# Substitutions in a nanobody directed at Nob1

The target was the endoribonuclease Nob1 from Methanobacteriaceae.

Target sequence: MKNKIFVLDASAIIGGFYSKKSANFTTPDVISEIKDLKSKILLQSAIEEGCIEIKDPDPAALKRLETVLNESGDILRLSEVDKDIVALAITLKNEGYDPTLVTDDYSMQNILKIIKMPYRSVLTKGIKDVIGWVKICKGCKKKYPPEYAMEECEICGSRIIRKRVKKP

Starting nanobody (VHH), numbered sequentially rather than by an antibody scheme: EVQLVESGGGLVQAGGSLRLSCAASGSISSIIDMGWYRQAPGKQRVVVASINYKGDTSYSNSVKGRFTISRDNAKNTVYLQMNSLKPEDTAVYYCWLLNRRGKFYWGQGTQVTVSS

Co-folded model of the target and the binder:
């Protein structure tokens, strides 16, 4: 039988996600980012019930992740906290678990796709494919390439925002 | 078992200062975070400040620039320097800590009263 487990980032914990059927893991640094009292109380209850376990990633998993990030050049960037949580998922996979990382962070989801680590969104089904970013006019919704330099739409003058590209 | 001992609360005039201390004792696993919540009469307990094991601090907007949290890792003690106190800062202040096993511990609270 596979040992299906979840790895939770801060967005998953703040959103109240954890499985009652499978083990859930997170890192000390993710815990430290959660400042909201309600989220801390929920987290404490989940830990006391044995639903969530705090674990550090193995150094080997961190090194593997750093290699992938370095090979991407400037395309893929993660904070130190995000590196730890992705590395924890790698650690648990190497230990024989079947981890799924729960996150709404698109940059993290892109890395997870590259390393073929299962993931899901907290609030909606996530985008499973690795896709670039586009710029979109907030007003008229015209799409621009990522290298579009202006902050304003050439059509209507509204603000340009970055958005993850979804599959048709 | 872990015990948290708070001190430094009391009555102070608006504009004054207080320094709260909270010492952790007992069978302590490595500490990830320490900090302070407060509860004003008739209100919910809210965040004041926190400090993690790396020294990173976080403050609520209502106290930023007036309060300073600091930590002595050798003593497992957290401090809250409260300057420019306002009547709105009147509350019971609760020390807390989180260890690497995910256990939260809470103090009994210390009263801070700021008179106008």
């Amino acid at each position: 039988m596979k040992n299906k487990i979840f790895v939770l980032d801060a967005s998953a914990i703040i959103g109240g996600f954890y499985s009652k059927k499978s083990a859930n893991f997170t890192t000390p640094d993710v815990i430290s980012e959660i400042k909201d009292l309600k989220s801390k109380i929920l987290l404490q209850s989940a830990i006391e019930e044995g639903c969530i376990e705090i674990k550090d990633p193995d150094p080997a998993a961190l090194k593997r992740l750093e290699t992938v990030l370095n090979e991407s050049g400037d395309i893929l960037r993660l904070s130190e906290v995000d590196k730890d949580i992705v590395a924890l998922a790698i650690t648990l996979k190497n230990e024989g678990y079947d981890p799924t990382l729960v996150t709404d962070d698109y940059s993290m989801q892109n890395i997870l796709k590259i390393i073929k680590m299962p993931y899901r969104s907290v609030l909606t089904k996530g985008i499973k494919d690795v896709i670039g970013w586009v710029k979109i006019c907030k007003g008229c919704k015209k799409k621009y390439p990522p290298e579009y330099a202006m902050e304003e739409c050439e059509i209507c003058g509204s603000r340009i925002i970055r958005k993850r590209v979804k599959k048709p | 078992e872990v015990q948290l001992v708070e001190s430094g609360g009391g009555l102070v005039q608006a504009g004054g200062s207080l320094r709260l201390s909270c010492a952790a004792s007992g069978s302590i696993s490595s500490i990830i975070d320490m900090g302070w919540y407060r509860q004003a009469p008739g209100k919910q307990r809210v965040v004041v400040a926190s400090i993690n094991y790396k020294g990173d601090t976080s403050y609520s907007n209502s106290v930023k620039g007036r309060f300073t949290i600091s930590r002595d890792n050798a003593k497992n003690t957290v401090y809250l320097q409260m300057n420019s106190l306002k009547p709105e800062d009147t509350a019971v202040y609760y020390c807390w800590l989180l260890n690497r096993r995910g256990k939260f511990y809470w103090g009994q609270g210390t009263q801070v009263t700021v008179s106008s």

All structures and effects on binding were computed, and none was measured.

## Round 1: I32T/S58A

In the starting binder, I32 of CDR1 lay against target P28, and S58 of CDR2 against target K35. I32T/S58A was predicted to impair binding, leaving the starting design as the incumbent. The variant had no reliable pose. Lost hydrophobic contact with P28 may have contributed, but the two substitutions were not separated.

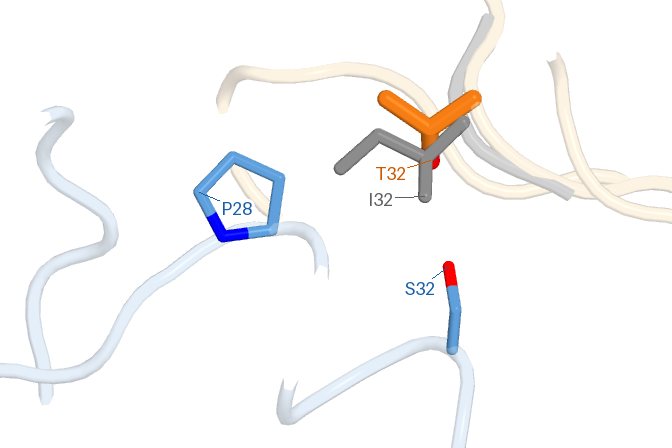
I32T overlaid on the earlier pose, with the old side chain gray, the new one orange, and target P28 and S32 blue. Throughout, dashed lines are the polar contacts of just the one model drawn; a bond that most other predictions lack is treated as absent in the text.

## Round 2: Y53L/K54W

Y53L/K54W replaced two CDR2 residues that engaged target D29, Y53 by a hydrogen bond and K54 by a salt bridge. The pair was predicted to diminish binding and was dropped. No dependable model emerged, but neither new side chain could offset the aspartate's charge, a plausible cost.

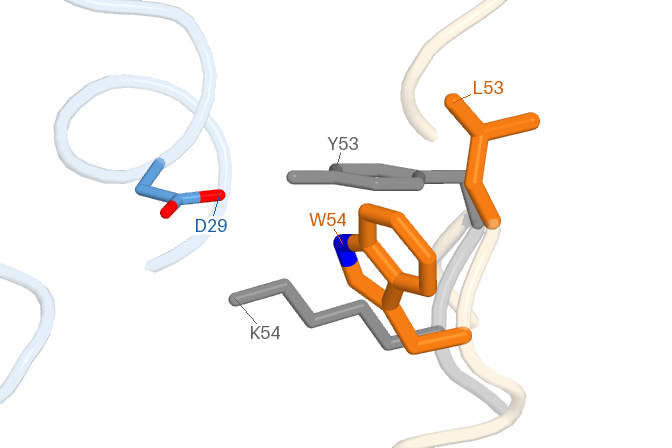
Y53L/K54W near target D29, overlaid on the earlier pose.

## Round 3: K54R

K54R changed only the binder lysine that paired with target D29. It was predicted to leave binding essentially unchanged and was not kept. R54 formed salt bridges with target D29 and D84, suggesting that further charge pairing here offered little.

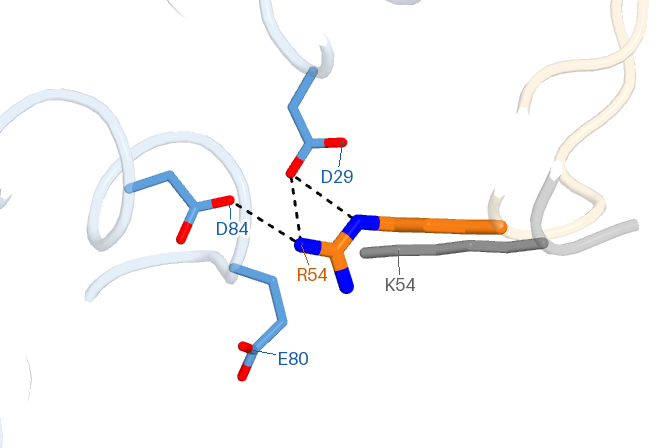
K54R with target D29, E80 and D84.

## Round 4: N99Q/R100S

In CDR3, N99 had no persistent target contact, whereas R100 rested on target P28 and formed a salt bridge with target D56. N99Q/R100S was predicted to impair binding, and the incumbent stood. The variant could not be placed reliably. Serine lacks arginine's reach and charge, making it the likelier cause, although N99Q could not be excluded.

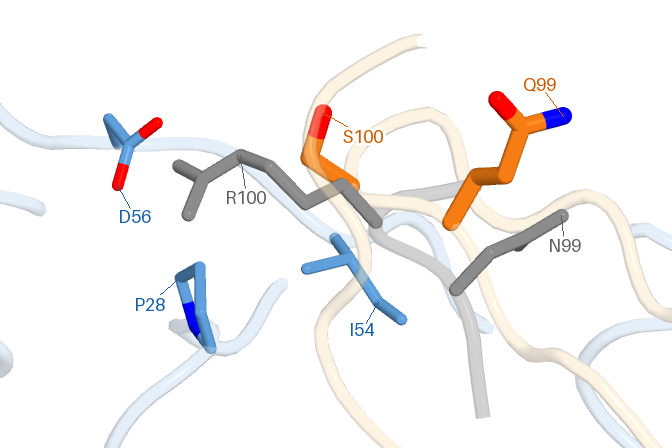
N99Q/R100S with target P28, I54 and D56.

## Round 5: S58T/F104Y

S58T/F104Y added a methyl group to binder S58, which contacted target K35, and a hydroxyl to binder F104, which lay against target K40 and Q44. The combination was predicted to improve binding and became the incumbent.

The pose shifted. T58 hydrogen-bonded to the backbone of target K35 and contacted K35, L37 and K40, while Y104 lay along the helical target residues Q44, I47 and E48. In the framework, Y37 gained packing and a hydrogen bond with target Q44, and V47 met target I41. Binder K54, W96 and L98 lost their respective contacts with target D29, K40 and I31. The gains presumably outweighed these losses, but neither substitution could be credited alone.

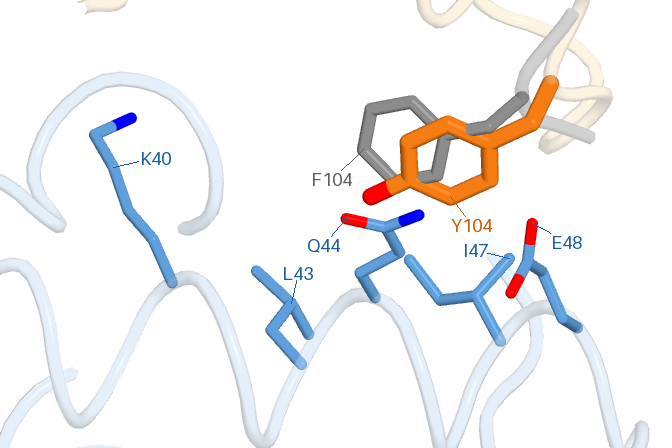
F104Y with target K40, L43, Q44, I47 and E48.

## Round 6: I32F/D56S

Binder I32 now contacted target P28, I31 and I54, and the binder's own D56 lay against target K35 in a salt bridge. I32F/D56S was predicted to diminish binding sharply and was discarded. With no trustworthy pose, crowding by the phenyl ring and loss of the charge pair both remained possible causes.

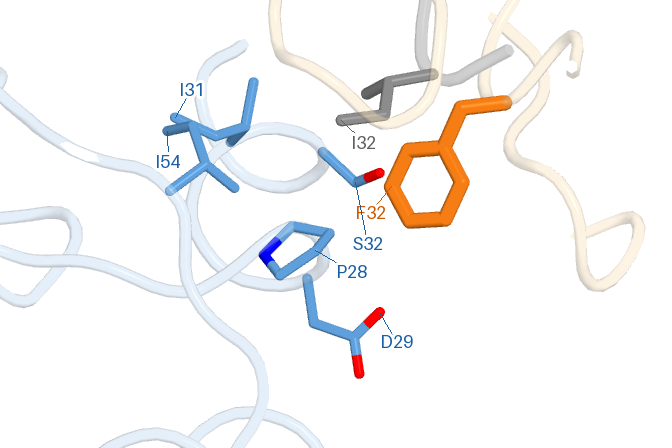
I32F with target P28, D29, I31, S32 and I54.

## Round 7: Y53P

Y53P placed proline in CDR2, where the tyrosine had hydrogen-bonded to target D29. This substitution was predicted to boost binding and was carried forward. P53 only grazed target S32, so the contacts did not explain the gain. Proline restricts the backbone and may have favored a suitable loop shape.

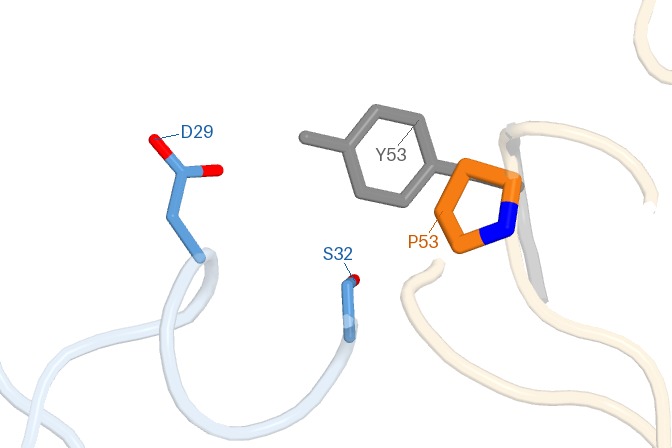
Y53P beside target D29 and S32.

## Round 8: I32M/G102Y

Binder I32 sat against target P28 and I31, while G102 of CDR3 brushed target I47 and I54. Together, I32M/G102Y was predicted to impair binding severely, and the incumbent was retained. The new contacts were uncertain. Tyrosine may have been too large for the glycine site, or flexible methionine may have fitted less well than isoleucine.

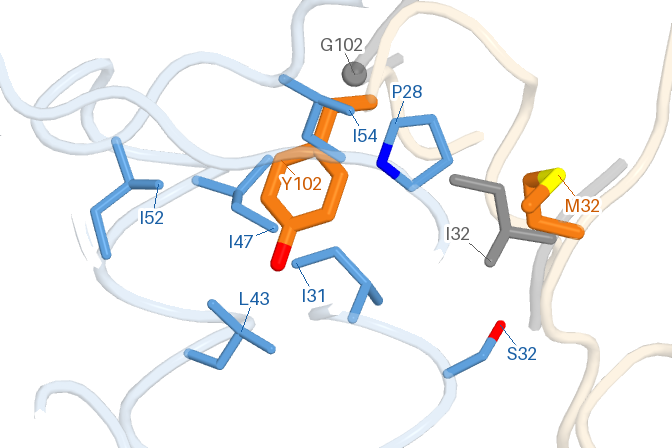
I32M/G102Y on the earlier pose, near target P28, I31, I47 and I54.

## Round 9: T58E

T58E replaced the binder threonine that hydrogen-bonded to the backbone of target K35 and touched L37 and K40. It was predicted to diminish binding greatly and was set aside. No convincing pose was found. Despite the nearby target lysines, a long acidic side chain probably could not reproduce threonine's close approach to the backbone.

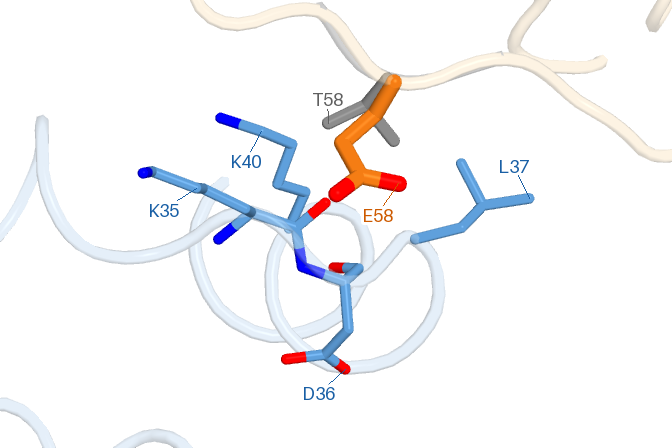
T58E on the earlier pose, with target K35, D36, L37 and K40.

## Round 10: Y104N

Binder Y104 lay across target Q44, I47 and E48. Y104N was predicted to impair binding markedly, so tyrosine stayed. Although the variant's placement was unresolved, a small amide seemed unlikely to cover the helix surface as the ring had.

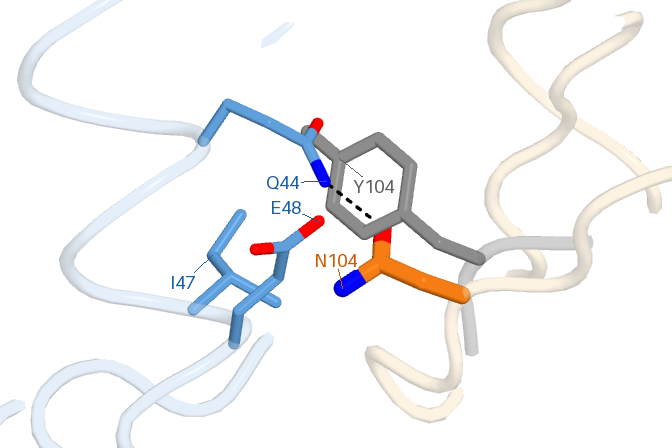
Y104N facing target Q44, I47 and E48.

## Round 11: L98I/R100I

In CDR3, L98 contacted target I47 and I54, and R100 still rested on target P28 and paired with target D56. L98I/R100I was predicted to diminish binding substantially and was not adopted. There was no reliable complex to inspect. As in round 4, losing arginine's charge was a plausible cause, though altered branching at position 98 may also have mattered.

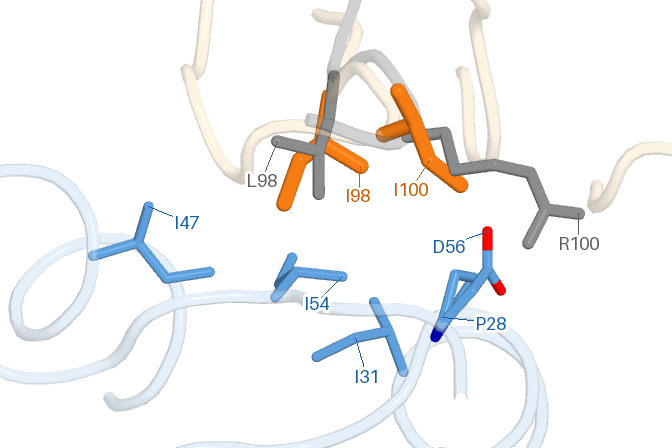
L98I/R100I with target P28, I31, I47, I54 and D56.

## Round 12: S50A/N52R

In CDR2, S50 made marginal contact with target K40, while N52 lay against target S32 and hydrogen-bonded to its backbone. S50A/N52R was predicted to impair binding strongly, leaving the incumbent in place. The pose was uncertain. A long arginine may have disrupted the close fit at S32, but its effect was not isolated.

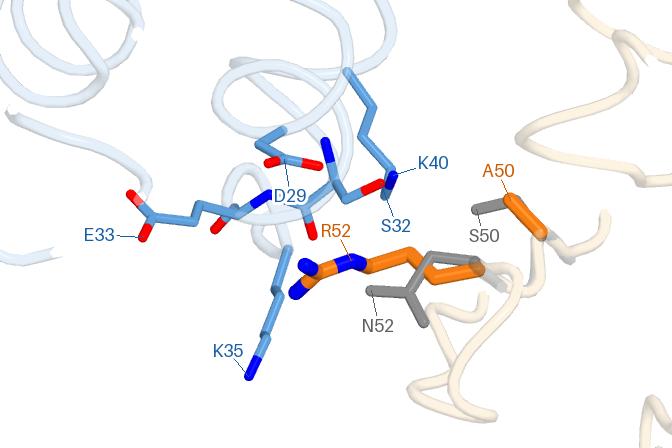
S50A/N52R on the earlier pose, near target D29, S32, E33, K35 and K40.

## Round 13: L98F

L98F enlarged the binder side chain that rested on target I47 and I54. It was predicted to diminish binding steeply and was rejected. No dependable pose resulted. Although these neighbors were hydrophobic, there may have been too little room for a rigid ring.

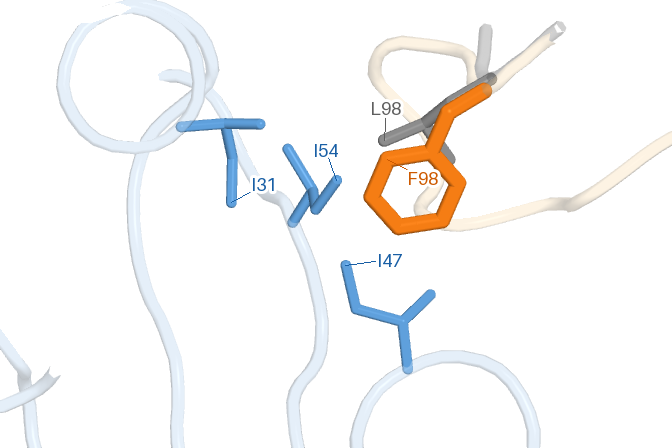
L98F overlaid on the earlier pose, with target I31, I47 and I54.

## Round 14: Y104S

Y104S put serine in place of the binder tyrosine spanning target Q44, I47 and E48. The substitution was predicted to impair binding severely and was dropped. The variant lacked a credible pose, but this result and round 10 suggested that a small polar group could not replace the aromatic ring.

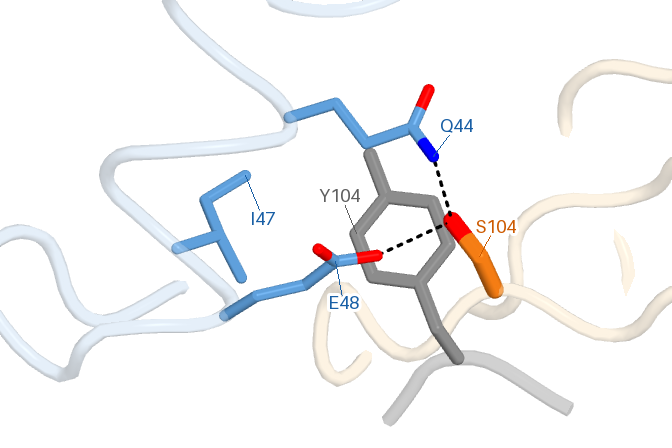
Y104S beside target Q44, I47 and E48.

## Round 15: S29G/L98A

S29 of CDR1 had no lasting target contact, whereas binder L98 lay against target I47 and I54. S29G/L98A was predicted to boost binding greatly and became the incumbent.

The binder adopted a different pose, in which A98 only skimmed target I31 and G29 still had no steady partner. Their own contacts therefore did not account for the gain. Removing bulk at position 98 may have let the binder settle differently, consistent with the losses in variants carrying isoleucine or phenylalanine there. Added flexibility from G29 could also have contributed.

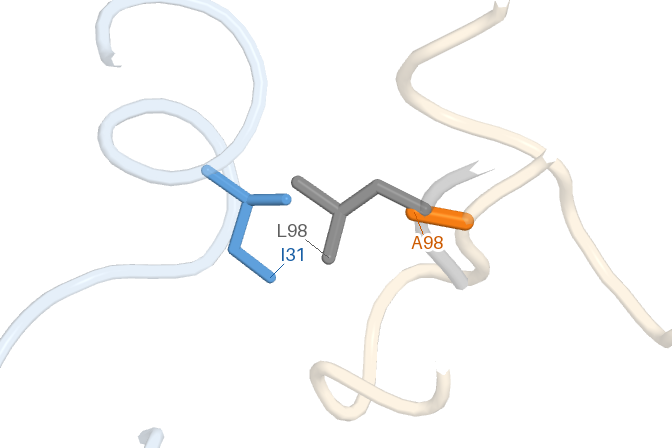
L98A near target I31, with the old binder overlaid on the new pose.

## Round 16: T58D/G102L

Binder T58 now only brushed target K35, and G102 lightly touched target I31, Q44 and I47. T58D/G102L was predicted to diminish binding sharply and was not kept. No reliable pose was obtained. Either an acid at position 58, as in round 9, or bulk at position 102, as in round 8, could have been responsible.

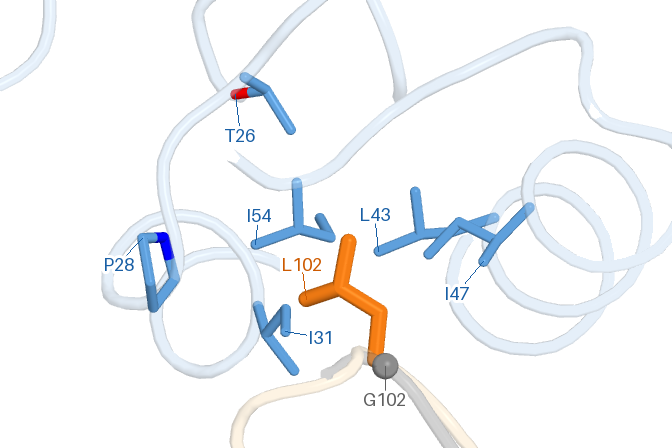
G102L on the earlier pose, near target P28, I31, L43, I47 and I54.

## The resulting design and the target's preferences

The best design came from round 15 and carried S29G/Y53P/S58T/L98A/F104Y. Together, these substitutions were predicted to improve binding greatly over the start, and the interface was modelled with moderate confidence.

Final sequence: EVQLVESGGGLVQAGGSLRLSCAASGSIGSIIDMGWYRQAPGKQRVVVASINPKGDTTYSNSVKGRFTISRDNAKNTVYLQMNSLKPEDTAVYYCWLANRRGKYYWGQGTQVTVSS

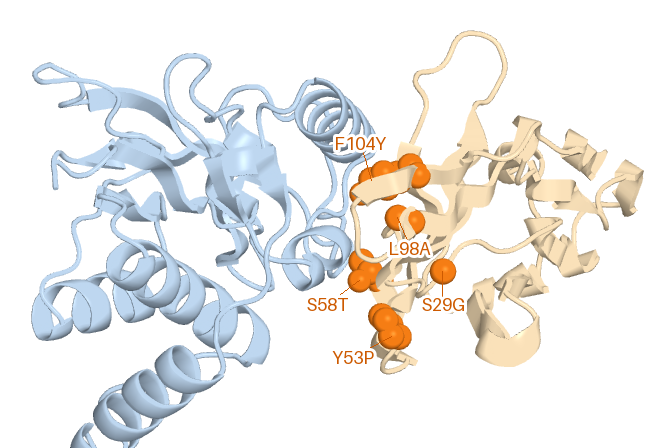
The final complex, with the target pale blue, the binder pale orange, and side chains differing from the start as orange spheres.

The predictions favored aromatic and hydrophobic coverage of the target's helical surface. Binder Y104 contacted target I31, K40 and Q44, and binder W96 lay against K40. Framework W106 met target L37, K40 and I41 and hydrogen-bonded to Q44. Framework Y37, R45 and V47 gathered around target L37, while N61 reached target E152 and G157.

They also favored retaining binder I32 against target P28, D29 and I31, along with complementary charges: binder D33 opposite target K40, and binder R100 opposite target D56. However, I32 and R100 were changed only in paired substitutions, and D33 was never varied.

Elsewhere in the binder loops, the predictions favored compact residues: proline at 53, threonine at 58, alanine at 98 (tested only with G29) and glycine at 102. They disfavored an acid at 58, added bulk at 98 and probably at 102, and small polar replacements for the aromatic ring at 104.